Mutating a helical minibinder against a glutaredoxin family protein

The target was a glutaredoxin family protein from a Gammaproteobacteria bacterium. The site addressed by the starting binder centred on a loop with exposed hydrophobic side chains and the beginning of the helix that follows it.

Target sequence: MTGRPERVVLTLYYREGCHLCQDMLQALRGLQSYPQLDIRPVDIDRDPVLRRRWDEWVPVLCSAAGEEICHHFLDPQALARHLAGRPPAG

Starting binder, 89 residues: NSVMERILRAFEARLARKGGRYSADEKRMARLLEFYFMAEAHLERIERNYDGADEETKRQLEEQRAIYERMRAYFEGKILELWEKIEAQ

In silico complex, binder last:
Amino acid sequence: MTGRPERVVLTLYYREGCHLCQDMLQALRGLQSYPQLDIRPVDIDRDPVLRRRWDEWVPVLCSAAGEEICHHFLDPQALARHLAGRPPAG
Amino acid sequence: NSVMERILRAFEARLARKGGRYSADEKRMARLLEFYFMAEAHLERIERNYDGADEETKRQLEEQRAIYERMRAYFEGKILELWEKIEAQ
């Protein structure tokens, strides 16, 4: 990992047929300011635990540590603050 | 936007009179208003900070502004539609 550009993994919890989910993913992919982002979509309907946890909240953008950055709509300031001043792991 | 502010005040008064068990439409309205005014606040922040920013920051603020403007317009439309429904109840 040390010889590669610094990549930031974010999880996008989503559901098939969800227009807001499609909108958030499209907005994330359209960002020009953050080429380091690696967006990993996760379908909540494939895991009953995730479905129960996120059913009313999708789409949810989370950090690798599981902290919610935003839900329902991309909040670009919340994303920018997360990336600029990432909290300690925990 | 004075229309959204009037709707917010009228909605808050409605909830205060009910004192508790909010309908699904009322719960959705509260969330729409929260997102609308959050987007509005960010657009005001961007406006305040734009002229003094360096060129890289200006480009980031322009990208943020486009997203918050779309968000604000989306929620305004949904709020107007839902408020009409709530008032008819």

The binder's third helix lay across target F73, L74, D75, P76 and Q77 and also reached L31 to S33, while its second helix touched Q77. All structures and outcomes described here were computed, and none has been tested experimentally. Each step mutated the working design, meaning the best so far, and was compared with it.

The first step, Q64G, removed a third-helix side chain that rested on target P76 and hydrogen-bonded to Q77. The variant ranked far worse and could not be placed reliably on the target. Glycine probably left the proline uncovered, and its flexibility may also have weakened the helix.

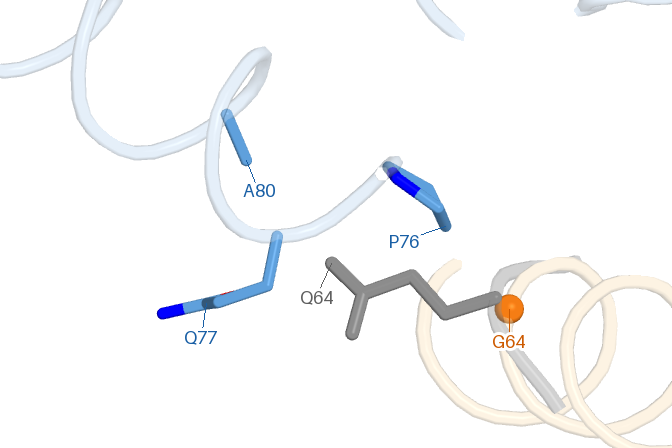
Q64G on the earlier pose near target P76, Q77 and A80, with the old side chain gray, the new one orange and target residues blue. Only one of the repeated predictions is pictured each time, with dashes for its possible hydrogen bonds; a bond that most other predictions lack is treated as absent in the text.

Step two combined F35Q, in the second helix, with F75M, in the third. Binder F35 had grazed target H71, and F75 had leaned on target F73. The pair was predicted to impair binding and gave no dependable pose. Two aromatic rings went at once, so neither loss could be singled out.

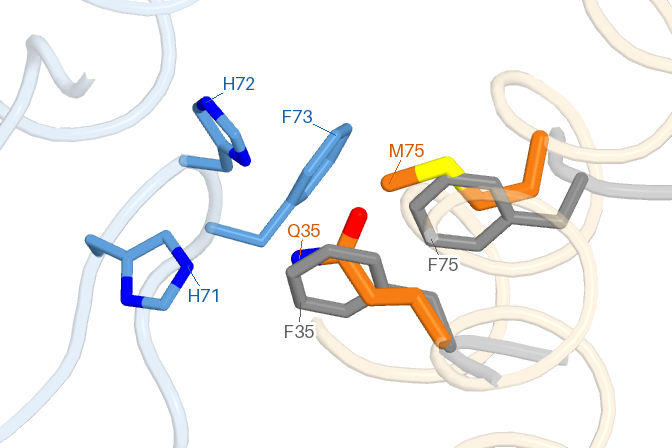
F35Q and F75M with target H71, H72 and F73.

M38I and E63L came next. Binder M38 had only brushed target D75, whereas E63 packed against L31 and hydrogen-bonded to S33 and the backbone of Q32 and S33. The design ranked far worse, with its position uncertain. Leucine cannot make those hydrogen bonds, though the branched isoleucine may also have suited the second helix poorly.

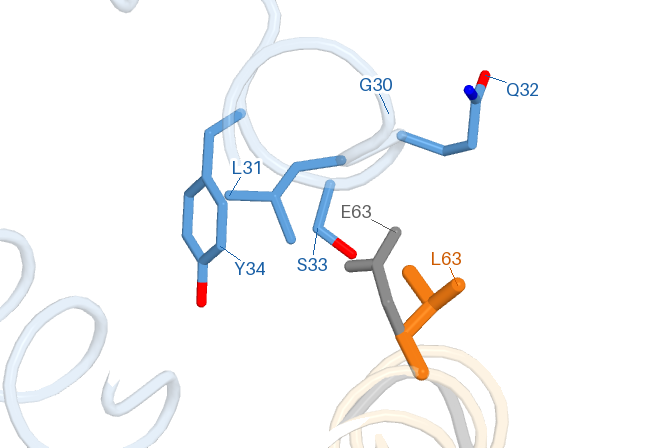
E63L on the earlier pose beside target G30 to Y34.

In step four, E63D shortened the same glutamate, and I67M replaced a third-helix residue lying against target L74 and P76. Predicted binding was severely impaired, and no reliable complex emerged. Aspartate kept the charge but perhaps lacked the reach, while flexible methionine may have fitted less snugly than isoleucine.

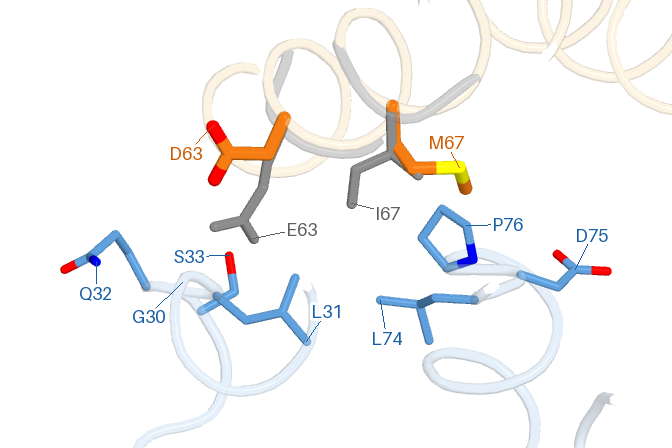
E63D and I67M on the earlier pose near target L31 to S33 and L74 to P76.

Step five paired E63Q with R31M, which altered a second-helix arginine in glancing contact with target W57 and H71. This variant ranked far worse and had no trustworthy pose. Glutamine preserves the length of glutamate, so the loss of either charge may have mattered more than shape.

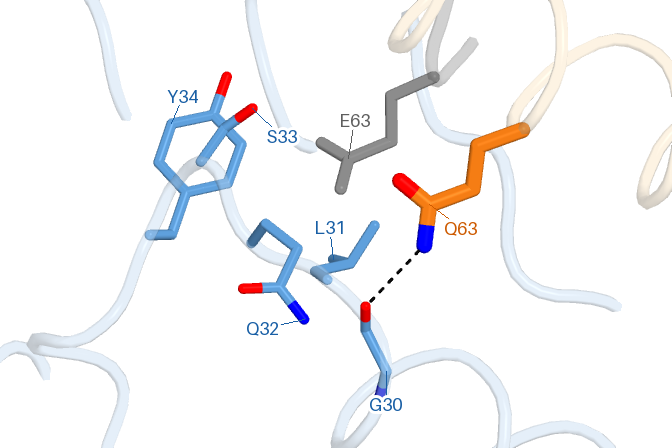
E63Q beside target G30 to Y34.

Step six introduced L32F in the second helix and R70K in the third, where neither original residue touched the target consistently. The pair was predicted to improve binding and was carried forward. K70 now grazed target F73, while binder F32 made no lasting contact. So little changed at the interface that the contacts did not explain the gain.

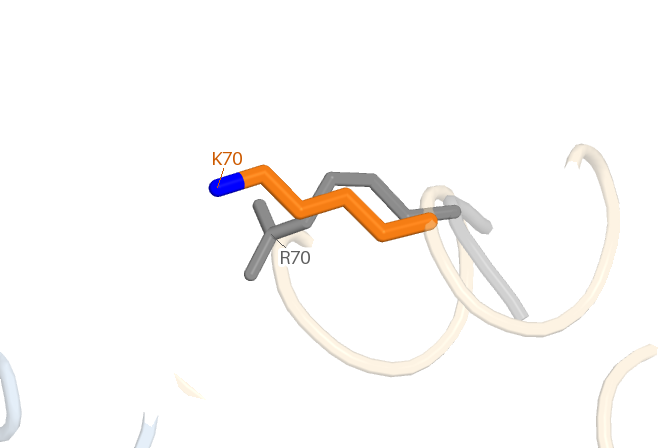
R70K, with no target residue near enough to be drawn.

E63I and M71A followed, replacing the glutamate at target L31 to S33 and a third-helix methionine resting on F73. The result ranked worse. I63 made no stable contact, although A71 still reached F73. Binder R28 gained a salt bridge to target E56, R31 met W57 and R45 met Q77, but these apparently did not make up for what was removed.

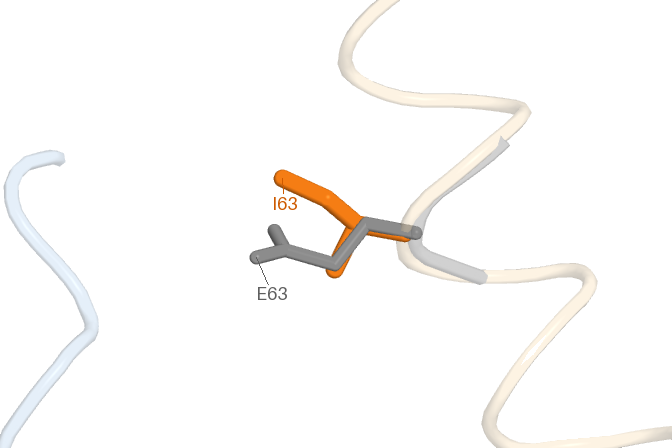
E63I, with the old binder laid onto the new pose and no target residue near enough to be drawn.

In step eight, Q64T and I67V shrank two residues covering target P76, one of which also hydrogen-bonded to Q77. The prediction was for greatly impaired binding, without a well-defined pose. Both replacements are short and branch close to the backbone, and together they may have failed to reach across the proline.

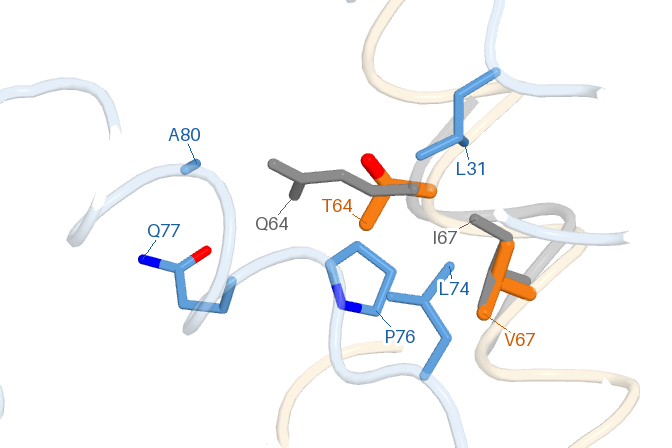
Q64T and I67V near target L31, L74, P76, Q77 and A80.

Step nine was M71E alone, at the methionine lying on target F73. It ranked far worse, and its placement was unreliable. A carboxylate would probably be costly to bury against an aromatic ring, particularly with the target's acidic D75 nearby.

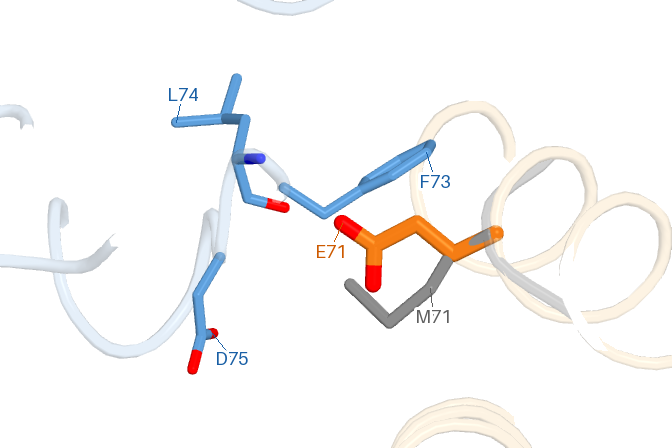
M71E on the earlier pose near target F73, L74 and D75.

Step ten joined R45H, at a second-helix residue just touching target Q77, to F75W, at a ring packed against F73. The pair was predicted to impair binding strongly and yielded no convincing complex. Tryptophan may have been too bulky, or histidine too short to reach Q77.

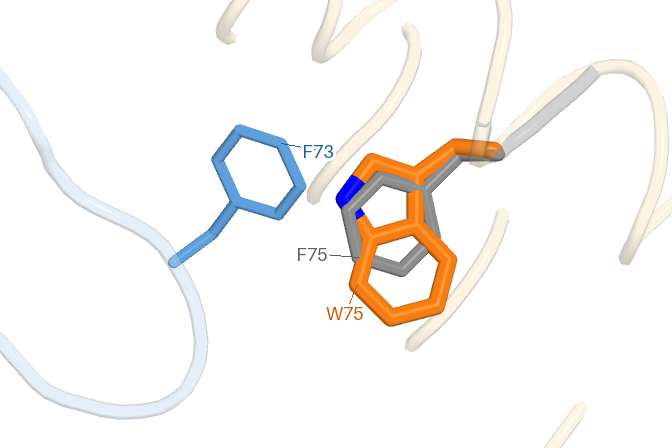
F75W on the earlier pose beside target F73.

R45K and M71K then placed lysines at the light contact with target Q77 and the packing contact with F73. The design ranked worse. K45 lost touch with the target, while K71 hydrogen-bonded to H71 and lay on H72 and F73. The binder shifted, bringing its R31 and F35 onto target E56 and F35 onto W57, but losing the H42 contact with Q77 and E63 contacts with L31 and Q32. The new contacts seemingly did not repay those losses.

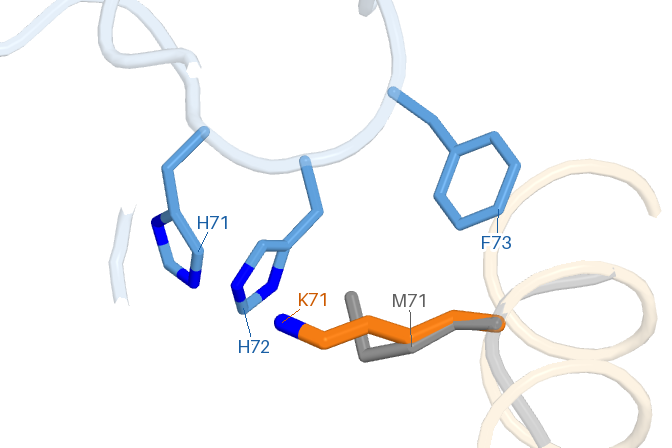
M71K near target H71, H72 and F73, with the old binder laid onto the new pose.

Step twelve combined R45H, again at the edge of target Q77, with Y68D. This third-helix tyrosine had packed on P76 and hydrogen-bonded to D75 and the Q77 backbone. The variant ranked far worse and found no reliable position. Aspartate plausibly forfeited all these interactions while bringing a like charge toward D75, although R45H may have contributed.

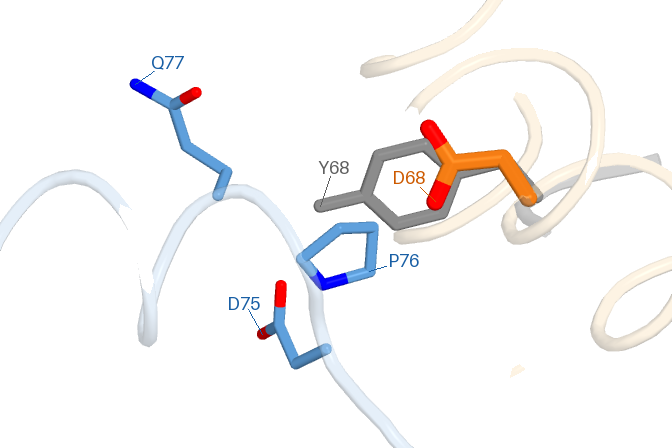
Y68D on the earlier pose near target D75, P76 and Q77.

In step thirteen, E63A trimmed the side chain engaging target L31 to S33, and E87Q changed a residue near the binder's C terminus with no regular target contact. A large impairment of binding was predicted, with the pose left uncertain. Losing the E63 hydrogen bonds seemed the likelier cause, though it was not tested alone.

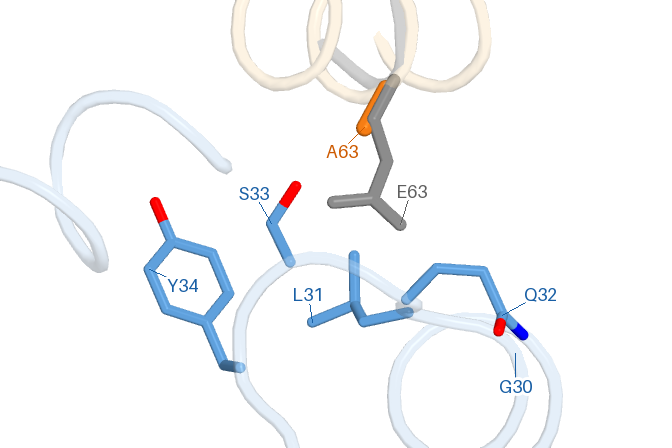
E63A on the earlier pose beside target G30 to Y34.

Step fourteen, M71F, exchanged the methionine on target F73 for an aromatic residue. It ranked worse. The binder adopted a different pose, with F71 against target P76, L79, A80 and L83. Hydrophobicity alone was apparently insufficient, and the rigid ring may not have fitted where methionine could bend.

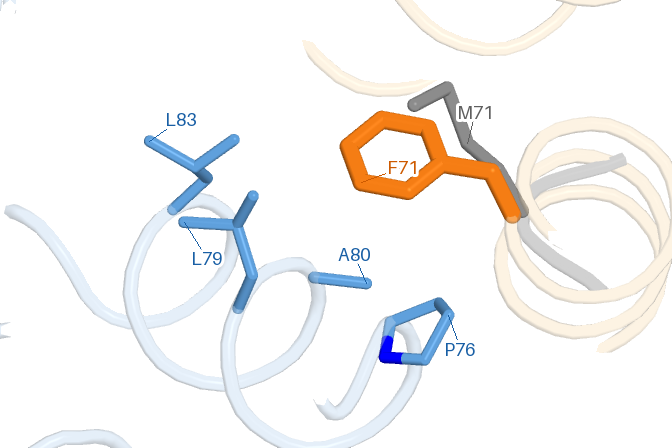
M71F near target P76, L79, A80 and L83, with the old binder laid onto the new pose.

Step fifteen made the single mutation H42N, where the second helix pressed on target Q77. Binding was predicted to improve, and the variant became the working design. N42 only skimmed Q77, and binder R45 now packed there, while the contacts of M71 with F73 and Y74 with L20 weakened or disappeared. The smaller residue may have made room for the arginine, but the contacts gave no clear explanation.

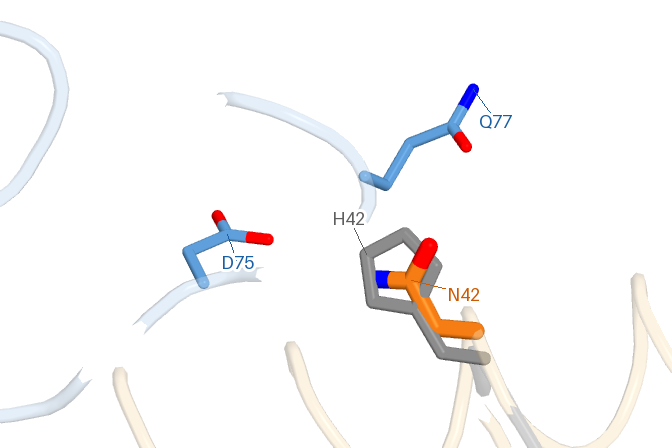
H42N near target D75 and Q77.

Y68L and M71R came next, replacing the tyrosine that engaged target D75, P76 and Q77 and a methionine now only brushing F73 and L74. The pair ranked far worse. L68 had no consistent contact, whereas R71 lay on F73 and hydrogen-bonded to the H71 backbone. The pose moved, restoring binder Y74 to target L20 but separating R45 from Q77 and E63 from L31 and Q32. As with Y68D, losing the tyrosine's ring and hydroxyl was a plausible cause.

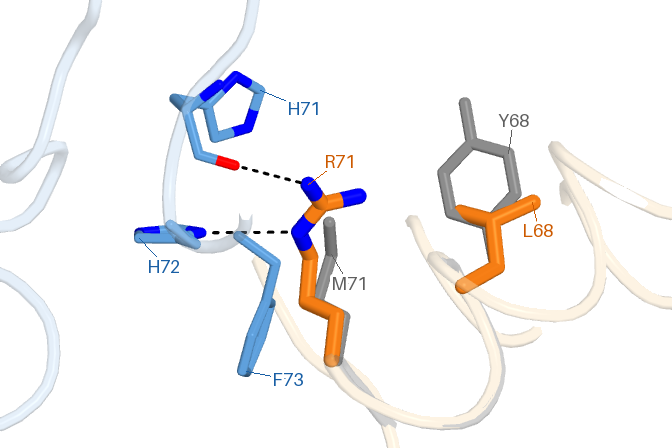
Y68L and M71R near target H71, H72 and F73, with the old binder laid onto the new pose.

Step seventeen combined F35S and Q64H. Binder F35 by then rested on target H72, and Q64 still covered P76 and hydrogen-bonded to Q77. The variant ranked better and was kept. S35 hydrogen-bonded to target H71, and H64 covered P76 without the bond to Q77. The binder shifted so that its R28 formed a salt bridge with E56, and its R31 left H72 to lie on W57 and pair with E68. E63 lost contacts with L31 and Q32. The small serine may have let the second helix settle against the acidic residues, while histidine preserved packing that glycine and threonine probably could not.

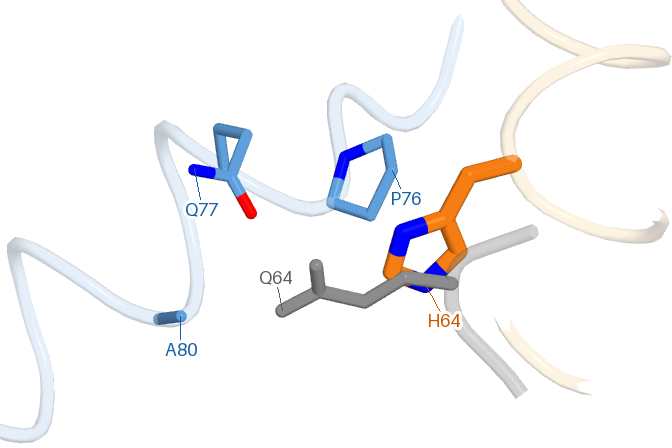
Q64H near target P76, Q77 and A80.

In step eighteen, F32L and K70D altered binder residues that now packed on target W57 and F73, respectively. The mutations were predicted to impair binding severely, and no dependable pose remained. Leucine may have covered the tryptophan less well, and aspartate lacks the long aliphatic stem that lysine can lay on a ring.

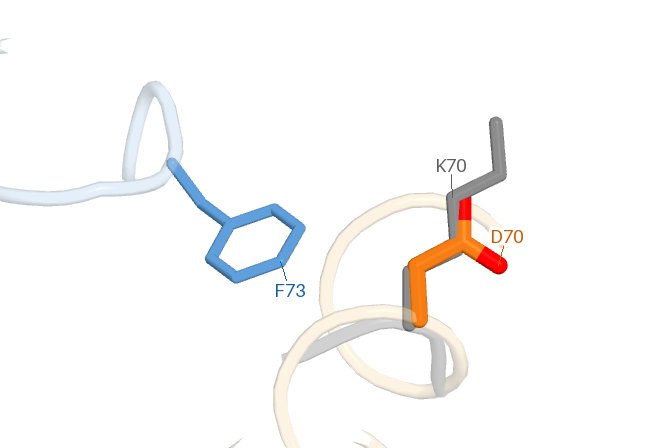
K70D on the earlier pose beside target F73.

Step nineteen introduced Y74F and F75N in the third helix. Binder Y74 had packed on target L20, H72 and F73 and hydrogen-bonded to H72, while F75 touched H71, H72 and F73. The design ranked better and was retained. F74 kept the packing without the hydroxyl, and N75 made no persistent contact. Binder R28 now also packed against E56, and R31 hydrogen-bonded to H71. Less bulk may have allowed the second helix to sit closer, though neither mutation could be credited alone.

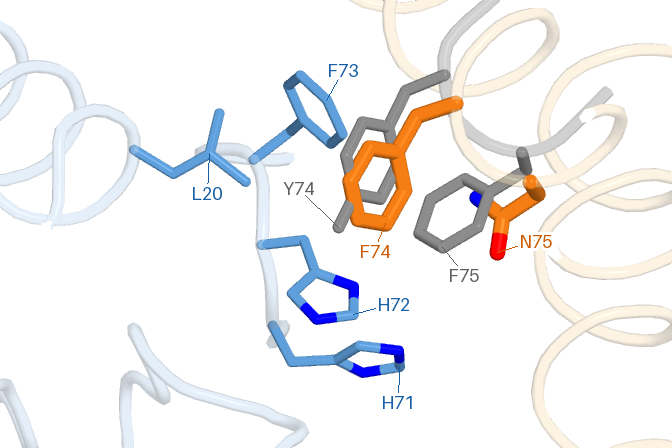
Y74F and F75N near target L20, H71, H72 and F73.

This variant was the best overall. It carried L32F, F35S, H42N, Q64H, R70K, Y74F and F75N, ranked far better than the starting binder, and had a confidently predicted interface.

Final binder: NSVMERILRAFEARLARKGGRYSADEKRMARFLESYFMAEANLERIERNYDGADEETKRQLEEHRAIYEKMRAFNEGKILELWEKIEAQ

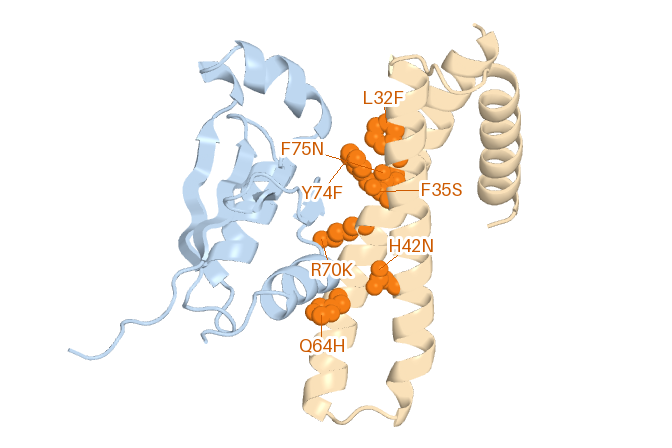
The whole final complex, with the target pale blue, the binder pale orange and the side chains that differ from the start as orange spheres.

The predictions favored a binder that covered target F73 and P76 with well-fitted side chains. Around F73, this meant flexible methionine at binder position 71, long-stemmed lysine at 70 and an aromatic ring at 74 that also reached L20 and H72. Around P76, it meant histidine at 64, isoleucine at 67 and tyrosine at 68, whose hydrogen bonds engaged D75 and the Q77 backbone. On the second helix, the favored arrangement had arginines at 28 and 31 facing target E56 and E68, phenylalanine at 32 on W57, and serine at 35 bonding to H71. Binder M38 lay on D75, and R45 on Q77, with the smaller asparagine preferred to histidine at nearby position 42.

The predictions disfavored charged residues or a rigid ring at binder position 71, and glycine at 64. Variants with short side chains over P76, aspartate at 70, tryptophan at 75 or no tyrosine at 68 also fared poorly, although each carried a second mutation. Every variant replacing binder E63 ranked worse, yet that residue lay outside the final interface, so its value probably depended on the earlier pose.